# Reading a minibinder's interface with a putative pre-16S rRNA nuclease

An aspartate stands out at this site as the only residue contributed by a strand. Around it lie loops and helices that mix charged side chains with hydrophobic ones. The target is a putative pre-16S rRNA nuclease from Acidobacteriota, and the binder is a helical protein of 64 residues.

Target sequence: MNEVPETSVYRRGNQPQTPPTGKRLLAFDLGTKRVGVAVSDELWITVRALPYLRRTNWKKLLRDIAELQRTYDAQTIVVGLPLRLDGSEGEAADDARRIARNLSLSLDLPVWMQDERLTSRAAEESLRASGLTNDAIKERVDGAAAALILRDFIDQRARE

Starting binder: MKFSEDYSEAVKAMVRRYMRMVRALGGDTPEGLRYLEKKLDEAETYSDANKVMLEYLFRLAERQ

Predicted structure:
């Protein structure tokens, strides 16, 4: 039995323990080359995919995320936790946790880890309703993945 | 289709959710479904598996 609890959120002690309502949420799906992005409205009713970020280095990633945080005035960030298929954490999960911790420190705001096993059927079904776009399918996949992460995060909080 | 025989319960649940959407699009050929199974077998994380399923759904929807 692990005596050290798994970290679900990276935050300073003086920050809220729950995401503040009335502020948008930003979610990121950290891929090796591309980072999927989604944002909520201020009421957490809708979730919208945004263009992916190119993943090159930490400084550029931080700058890009900081710009999004400022643009949307988001006070909470959600980062997907890419578990292995057996539910264990591996190298991908370790990387995601490292990035999330560094984002929390650099932006001085809470960063939550969201299990990517996804339970929100509504978010998946809403993707079917989207019309075809001129964008390449891979561009839509990253944003859709981030949107599913964010929808699942919101839905889990509504049940609490 | 028998994707789920060798997968954990969580993966099976994910596949079932996506397959409802595949059926709503009219399904696919056995060849297309075998290709999906091959790609899904290459996934190492739930993140990879979800992106495999999303890409498959989007490509299937484009053919409609």
């Amino acid at each position: 039995m692990n005596e050290v609890p798994e970290t679900s959120v990276y935050r300073r002690g003086n920050q809220p323990q729950t995401p503040p309502t009335g502020k948008r949420l930003l979610a990121f799906d950290l891929g090796t080359k591309r980072v999927g992005v989604a944002v909520s409205d201020e009421l957490w009713i809708t979730v919208r995919a945004l263009p992916y970020l190119r993943r090159t280095n930490w400084k550029k990633l931080l700058r890009d995320i900081a710009e999004l945080q400022r643009t949307y005035d988001a006070q909470t960030i959600v980062v997907g936790l890419p578990l292995r298929l057996d539910g264990s954490e591996g190298e991908a999960a370790d990387d995601a946790r490292r990035i999330a911790r560094n984002l929390s420190l650099s932006l001085d705001l809470p960063v939550w880890m969201q299990d990517e096993r996804l339970t929100s059927r509504a978010a998946e079904e809403s993707l079917r309703a989207s019309g075809l776009t001129n964008d390449a399918i891979k561009e839509r996949v990253d944003g859709a993945a981030a949107a599913l992460i964010l929808r699942d995060f919101i839905d889990q909080r509504a049940r609490e | 289709m028998k994707f789920s025989e060798d997968y954990s319960e969580a993966v099976k649940a994910m596949v079932r959710r996506y397959m409802r959407m595949v059926r709503a699009l009219g399904g696919d050929t056995p060849e297309g479904l075998r290709y999906l199974e091959k790609k899904l077998d290459e996934a190492e994380t739930y993140s990879d598996a979800n992106k495999v399923m999303l890409e498959y759904l989007f490509r299937l929807a484009e053919r409609q």

Every structure here is computed, and every effect on binding is a judgement drawn from a prediction model's rating of the interface, with nothing measured. Each mutant is made from, and compared with, the baseline, meaning the best design so far. Replacements are always in the binder.

## The first helix and the far end of the third

Q: What happens when Ala10Met, in the first helix, is combined with Phe58Ile and Glu62Asp, in the third?

A: The predicted effect is negative. Met10 rests against the target's Arg117, and Asp62 trades contact with Ile137 for a salt bridge to Arg140. However, Ile58 no longer reaches the target's Ala144, though it picks up Leu132. Elsewhere, the binder's Val11 leaves the target's Leu85, and hydrogen bonds to the backbone of target Glu116 and Leu118 disappear. The losses seem to outweigh the gains, but no single replacement can be blamed.

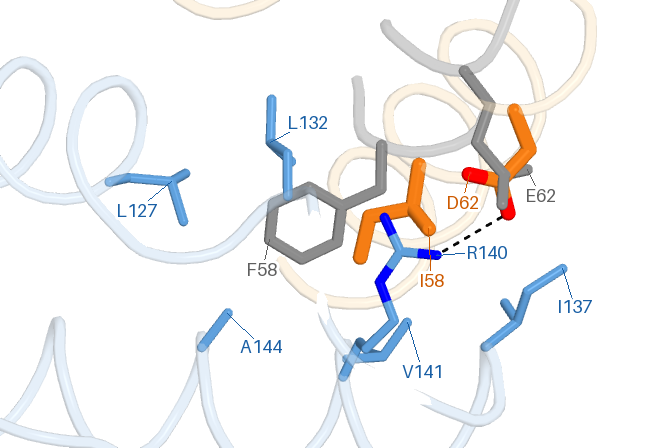
Phe58Ile and Glu62Asp, with old side chains in gray, new ones in orange, and target residues including Ile137, Arg140 and Ala144 in blue. Only one of the repeated predictions is pictured each time, with dashes for its possible hydrogen bonds; the text follows the consensus of the predictions, so the two can differ.

Q: How does Arg17Gly, in the first helix, fare?

A: It is predicted to be deleterious. The arginine lies against the target's Leu118 and Glu124 and hydrogen bonds to the Leu118 backbone, whereas the mutant cannot be placed reliably on the target. Glycine has no side chain to make those contacts, and its flexibility may also loosen the helix.

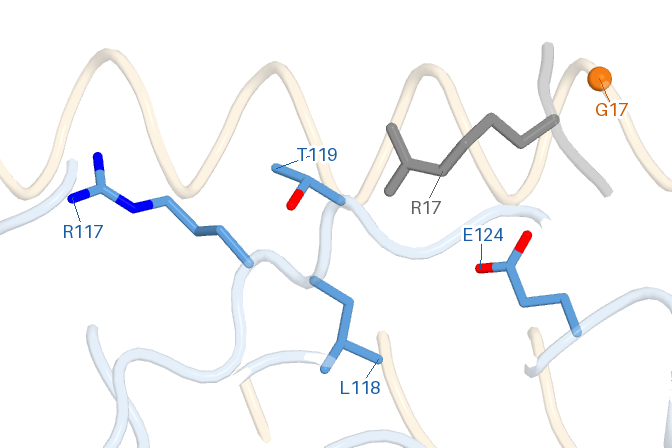
Arg17Gly laid onto the baseline's pose, near target Leu118, Thr119 and Glu124.

Q: What about reversing a charge one turn further along, with Arg20Asp?

A: This replacement is predicted to be neutral, so it is not kept. The binder's Arg20 sits near a like charge, the target's Arg121, while the aspartate only grazes the target's Arg128. Perhaps water already screens the apparent repulsion, leaving little to gain by removing it.

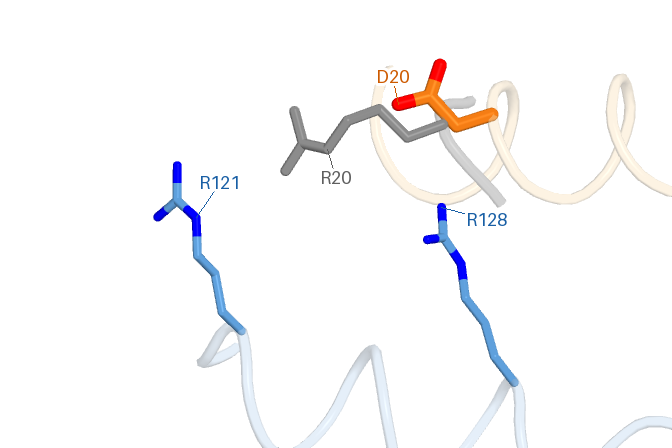
Arg20Asp with target Arg121 and Arg128.

Q: What does Arg59Met do near the end of the third helix?

A: Its predicted effect is negative. Arg59 leans on the target's Ile137, and with methionine the binder's position becomes uncertain. Methionine ought to suit an isoleucine neighbour, so this contact does not explain the result.

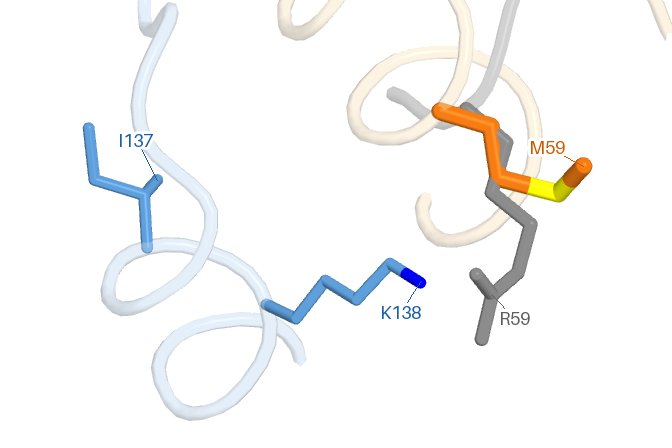
Arg59Met beside target Ile137 and Lys138.

## The start of the third helix and its neighbours

Q: Where a loop enters the third helix, what follows from Glu44Trp, Thr45Tyr and Tyr46Asp together?

A: The mutant is predicted to be strongly deleterious, and no dependable arrangement of the complex emerges. In the baseline, this stretch follows the target loop from Pro82 to Leu85. Binder residues 44 and 46 bond to it backbone to backbone, and the Tyr46 side chain covers target residues including Leu83 and Leu85. The new rings may crowd that fit, or aspartate may sit poorly among leucines; this mutant cannot separate the possibilities.

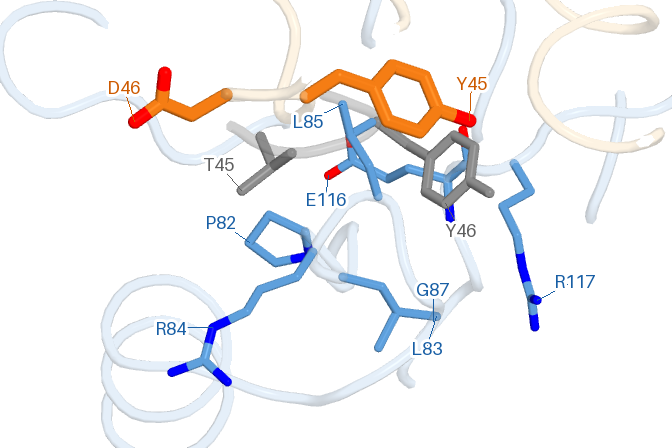
Tyr46Asp and Thr45Tyr laid onto the baseline's pose, with target Pro82, Leu83, Leu85 and Arg117.

Q: Further into the third helix, what is the effect of Lys51Asn?

A: The predicted effect is strongly negative. Lys51 does two jobs: its charged tip forms a salt bridge with Asp29, the target's strand aspartate, and its side chain lies along the target's Val141 and Ala145. Asparagine is short and uncharged, so it probably does neither well. The mutant has no convincing docked position.

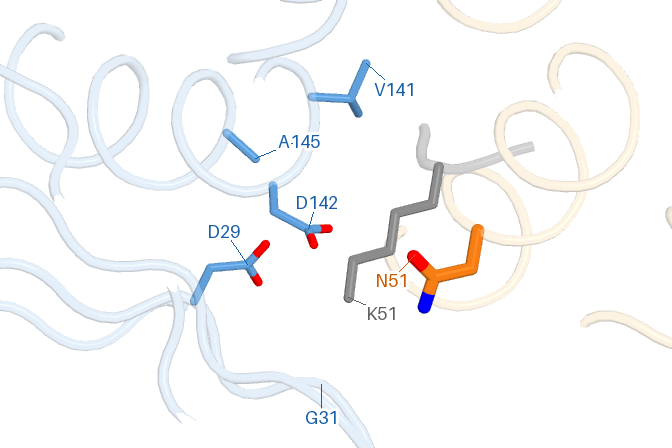
Lys51Asn among target Asp29, Val141 and Ala145.

Q: And if a lysine is introduced one turn earlier, as Ser47Lys?

A: Little change is predicted, and serine stays. Its hydrogen bonds to the target's Asp29 and Glu116 become salt bridges, and contact with Pro82 persists, while the binder's Lys51 loses touch with target Ala145. Salt bridges need not beat existing hydrogen bonds, possibly because a charge costs more to strip of water.

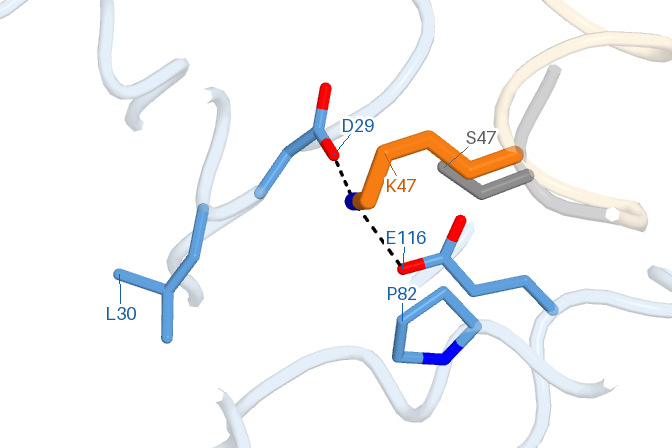
Ser47Lys with target Asp29, Pro82 and Glu116.

## Across the faces of both helices

Q: How does the binder respond to Met21Gly in the first helix, plus Asn50Tyr and Phe58Leu in the third?

A: The combination is predicted to be highly deleterious, leaving the binding mode unresolved. In the baseline, Met21 touches target Glu124 and Arg128, Asn50 bonds to the backbone of target Glu116, and Phe58 covers target Ile137, Arg140, Val141 and Ala144. Reduced packing, a less stable helix or an ill-fitting tyrosine could each contribute.

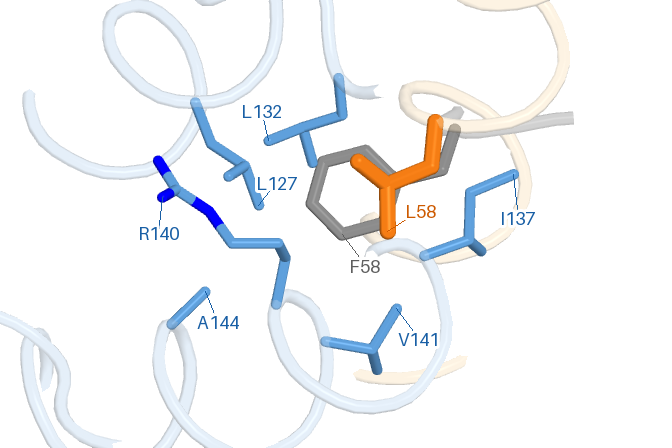
Phe58Leu with target Ile137, Arg140, Val141 and Ala144.

Q: What if Lys51Asn comes with Arg20Glu and Ala24Asp in the first helix?

A: A large negative effect is predicted, with no trustworthy placement of the binder. Arg20 lies near the target's Arg121, and Ala24 has no lasting partner. Since Lys51Asn alone is also strongly deleterious in the predictions, losing the bridge to target Asp29 may be explanation enough. The added acids bring no rescue.

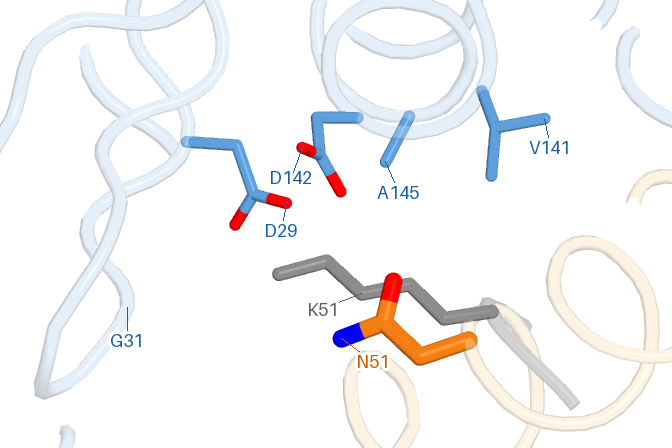
Lys51Asn with target Asp29, Val141, Asp142 and Ala145.

Q: How does a hydrophobic side chain do at that position, in Lys51Leu?

A: It too is predicted to be strongly deleterious, and the complex is poorly defined. Leucine could in principle cover the target's Val141 and Ala145, but it cannot pair with Asp29. With polar and hydrophobic replacements both disfavored, lysine's charge and reach look like the important features.

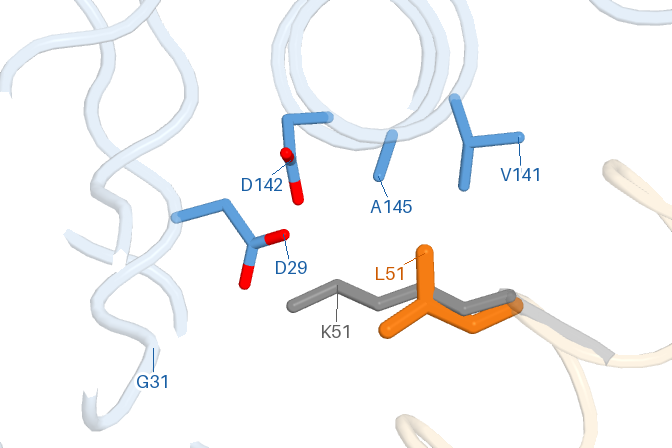
Lys51Leu laid onto the baseline's pose, near target Asp29, Val141 and Ala145.

Q: Back in the first helix, what comes of Arg17Lys?

A: The predicted effect is negligible, and arginine remains. Lysine gives up the packing against target Leu118 and Glu124, but keeps the hydrogen bond to the Leu118 backbone and adds one to that of Thr119. Set beside the glycine mutant, this suggests that a long, positive hydrogen bond donor is enough here.

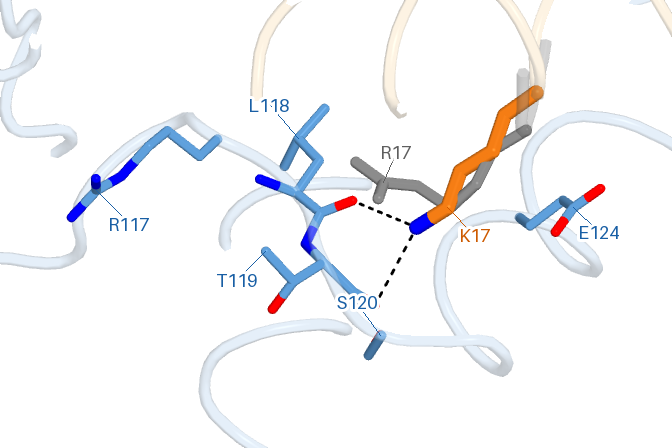
Arg17Lys beside target Leu118, Thr119 and Glu124.

Q: What does Asn50Arg do in the third helix?

A: It is predicted to be beneficial, and this mutant becomes the baseline. Arginine keeps asparagine's hydrogen bond to the backbone of target Glu116. In place of contact with Leu118, it bonds to Thr119 and reaches Leu148 on a target helix. That longer span plausibly offsets losses elsewhere, including the bonds from binder Arg17 and Glu44 to the target backbone.

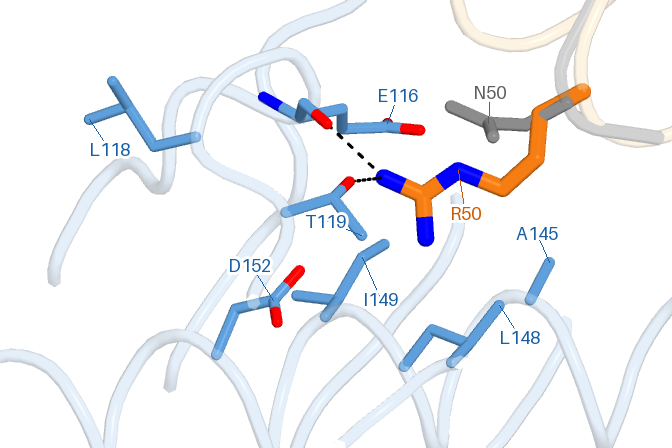
Asn50Arg with target Glu116, Thr119, Leu148 and Asp152.

Q: With Arg50 in place, what is the result of Ala49Val, Phe58Gln and Glu62Asp along the same helix?

A: The predicted effect is sharply negative. Gln58 loses phenylalanine's packing against target Arg140, Val141 and Ala144, and Asp62 lacks the salt bridge to Arg140 that Glu62 makes in this baseline. Val49 meets target Leu118, but the binder shifts, and its Ser8 and Val11 let go of target Leu85. Losing the aromatic ring is a plausible cause, though it is not tested alone.

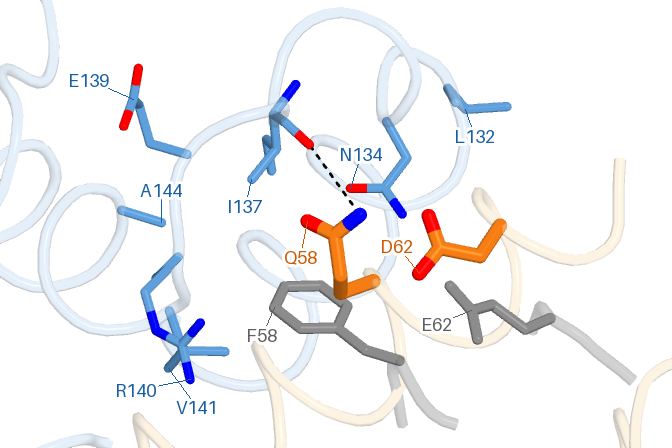
Phe58Gln and Glu62Asp with target Ile137, Glu139, Arg140 and Val141.

Q: What about Leu57Tyr, also in the third helix?

A: This replacement is predicted to be beneficial and joins the baseline. Neither leucine nor tyrosine touches the target consistently, so the contacts offer no explanation. An effect on the binder's own fold is possible.

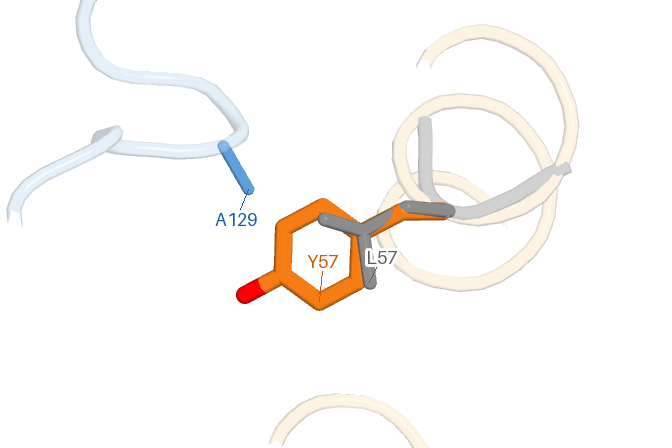
Leu57Tyr with target Ala129.

## Along the target's loops

Q: What happens with Met1Leu and Asp6Ser near the amino terminus, together with Tyr46Val at the start of the third helix?

A: The predicted effect is positive, and all three are carried forward. Ser6 forms a backbone hydrogen bond with target Asp86, where the old aspartate had no steady contact and may have been repelled. The binder's Ser8 gains a backbone pairing with target Leu85. Val46 keeps the backbone bond to target Leu83 and now nestles against that residue too, so a ring is apparently unnecessary here. Residue 1 has no steady partner in either form, and the credit cannot be divided.

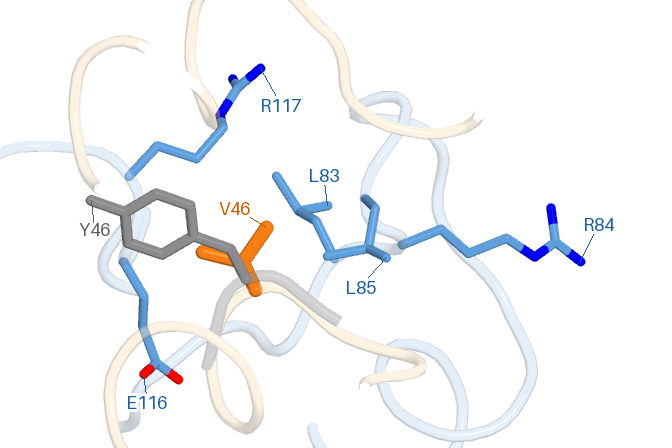
Tyr46Val with target Leu83, Glu116 and Arg117.

Q: What does reversing a charge in the third helix do, in Arg50Asp?

A: It is predicted to be severely deleterious, and the baseline stands. By now Arg50 forms a salt bridge with target Asp152, besides bonding to the Glu116 backbone and touching Leu148. The mutant finds no clear seat on the target. Aspartate's side chain cannot donate that hydrogen bond, and it probably brings a repulsive charge toward Asp152.

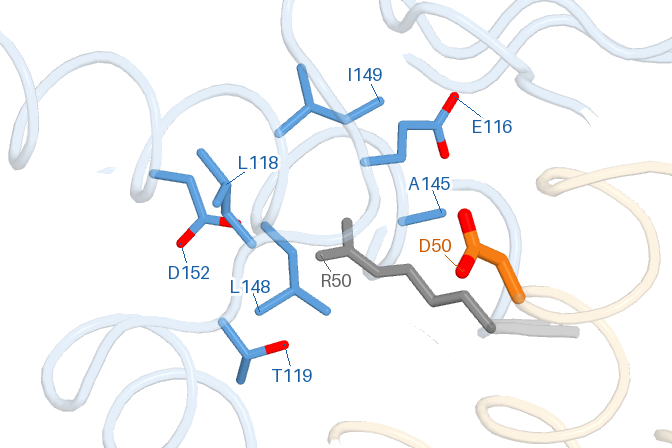
Arg50Asp laid onto the baseline's pose, with target Glu116, Leu148 and Asp152.

## The whole interface

The best design carries Met1Leu, Asp6Ser, Tyr46Val, Asn50Arg and Leu57Tyr. Its interface is modelled with confidence and is predicted to be far better than the starting one.

Final binder: LKFSESYSEAVKAMVRRYMRMVRALGGDTPEGLRYLEKKLDEAETVSDARKVMLEYYFRLAERQ

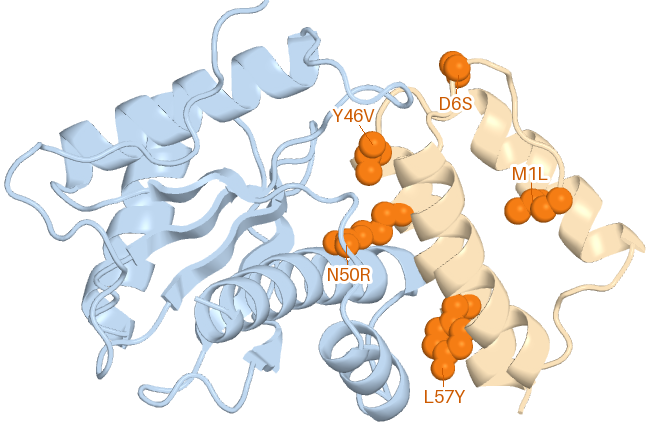
The final complex, with the target in pale blue, the binder in pale orange and side chains that differ from the start as orange spheres.

The predictions favor a third helix that presents long, positive side chains to the target's acids: Lys51 to Asp29, and Arg50 to Asp152 and the Glu116 backbone. At binder position 47, serine serves about as well as lysine. Further along, the binder's Leu54 and Phe58 cover the hydrophobic surface around target Val141 and Ala144, while Arg59 and Glu62 meet target Ile137. Leu54 is untested, and every mutant that changes Phe58 fares worse but carries other replacements too.

At the target loop from Pro82 to Asp86, the favored design pairs backbone with backbone through the compact, uncharged Ser6, Ser8 and Val46. Binder position 17 accepts arginine or lysine.

The predictions argue against removing the charge at binder position 51, placing an acid at 50, glycine at 17 or methionine at 59, and combining bulky rings at 44 and 45 with an acid at 46. They also show that a new salt bridge does not guarantee a gain, so each added contact should be weighed against those it displaces.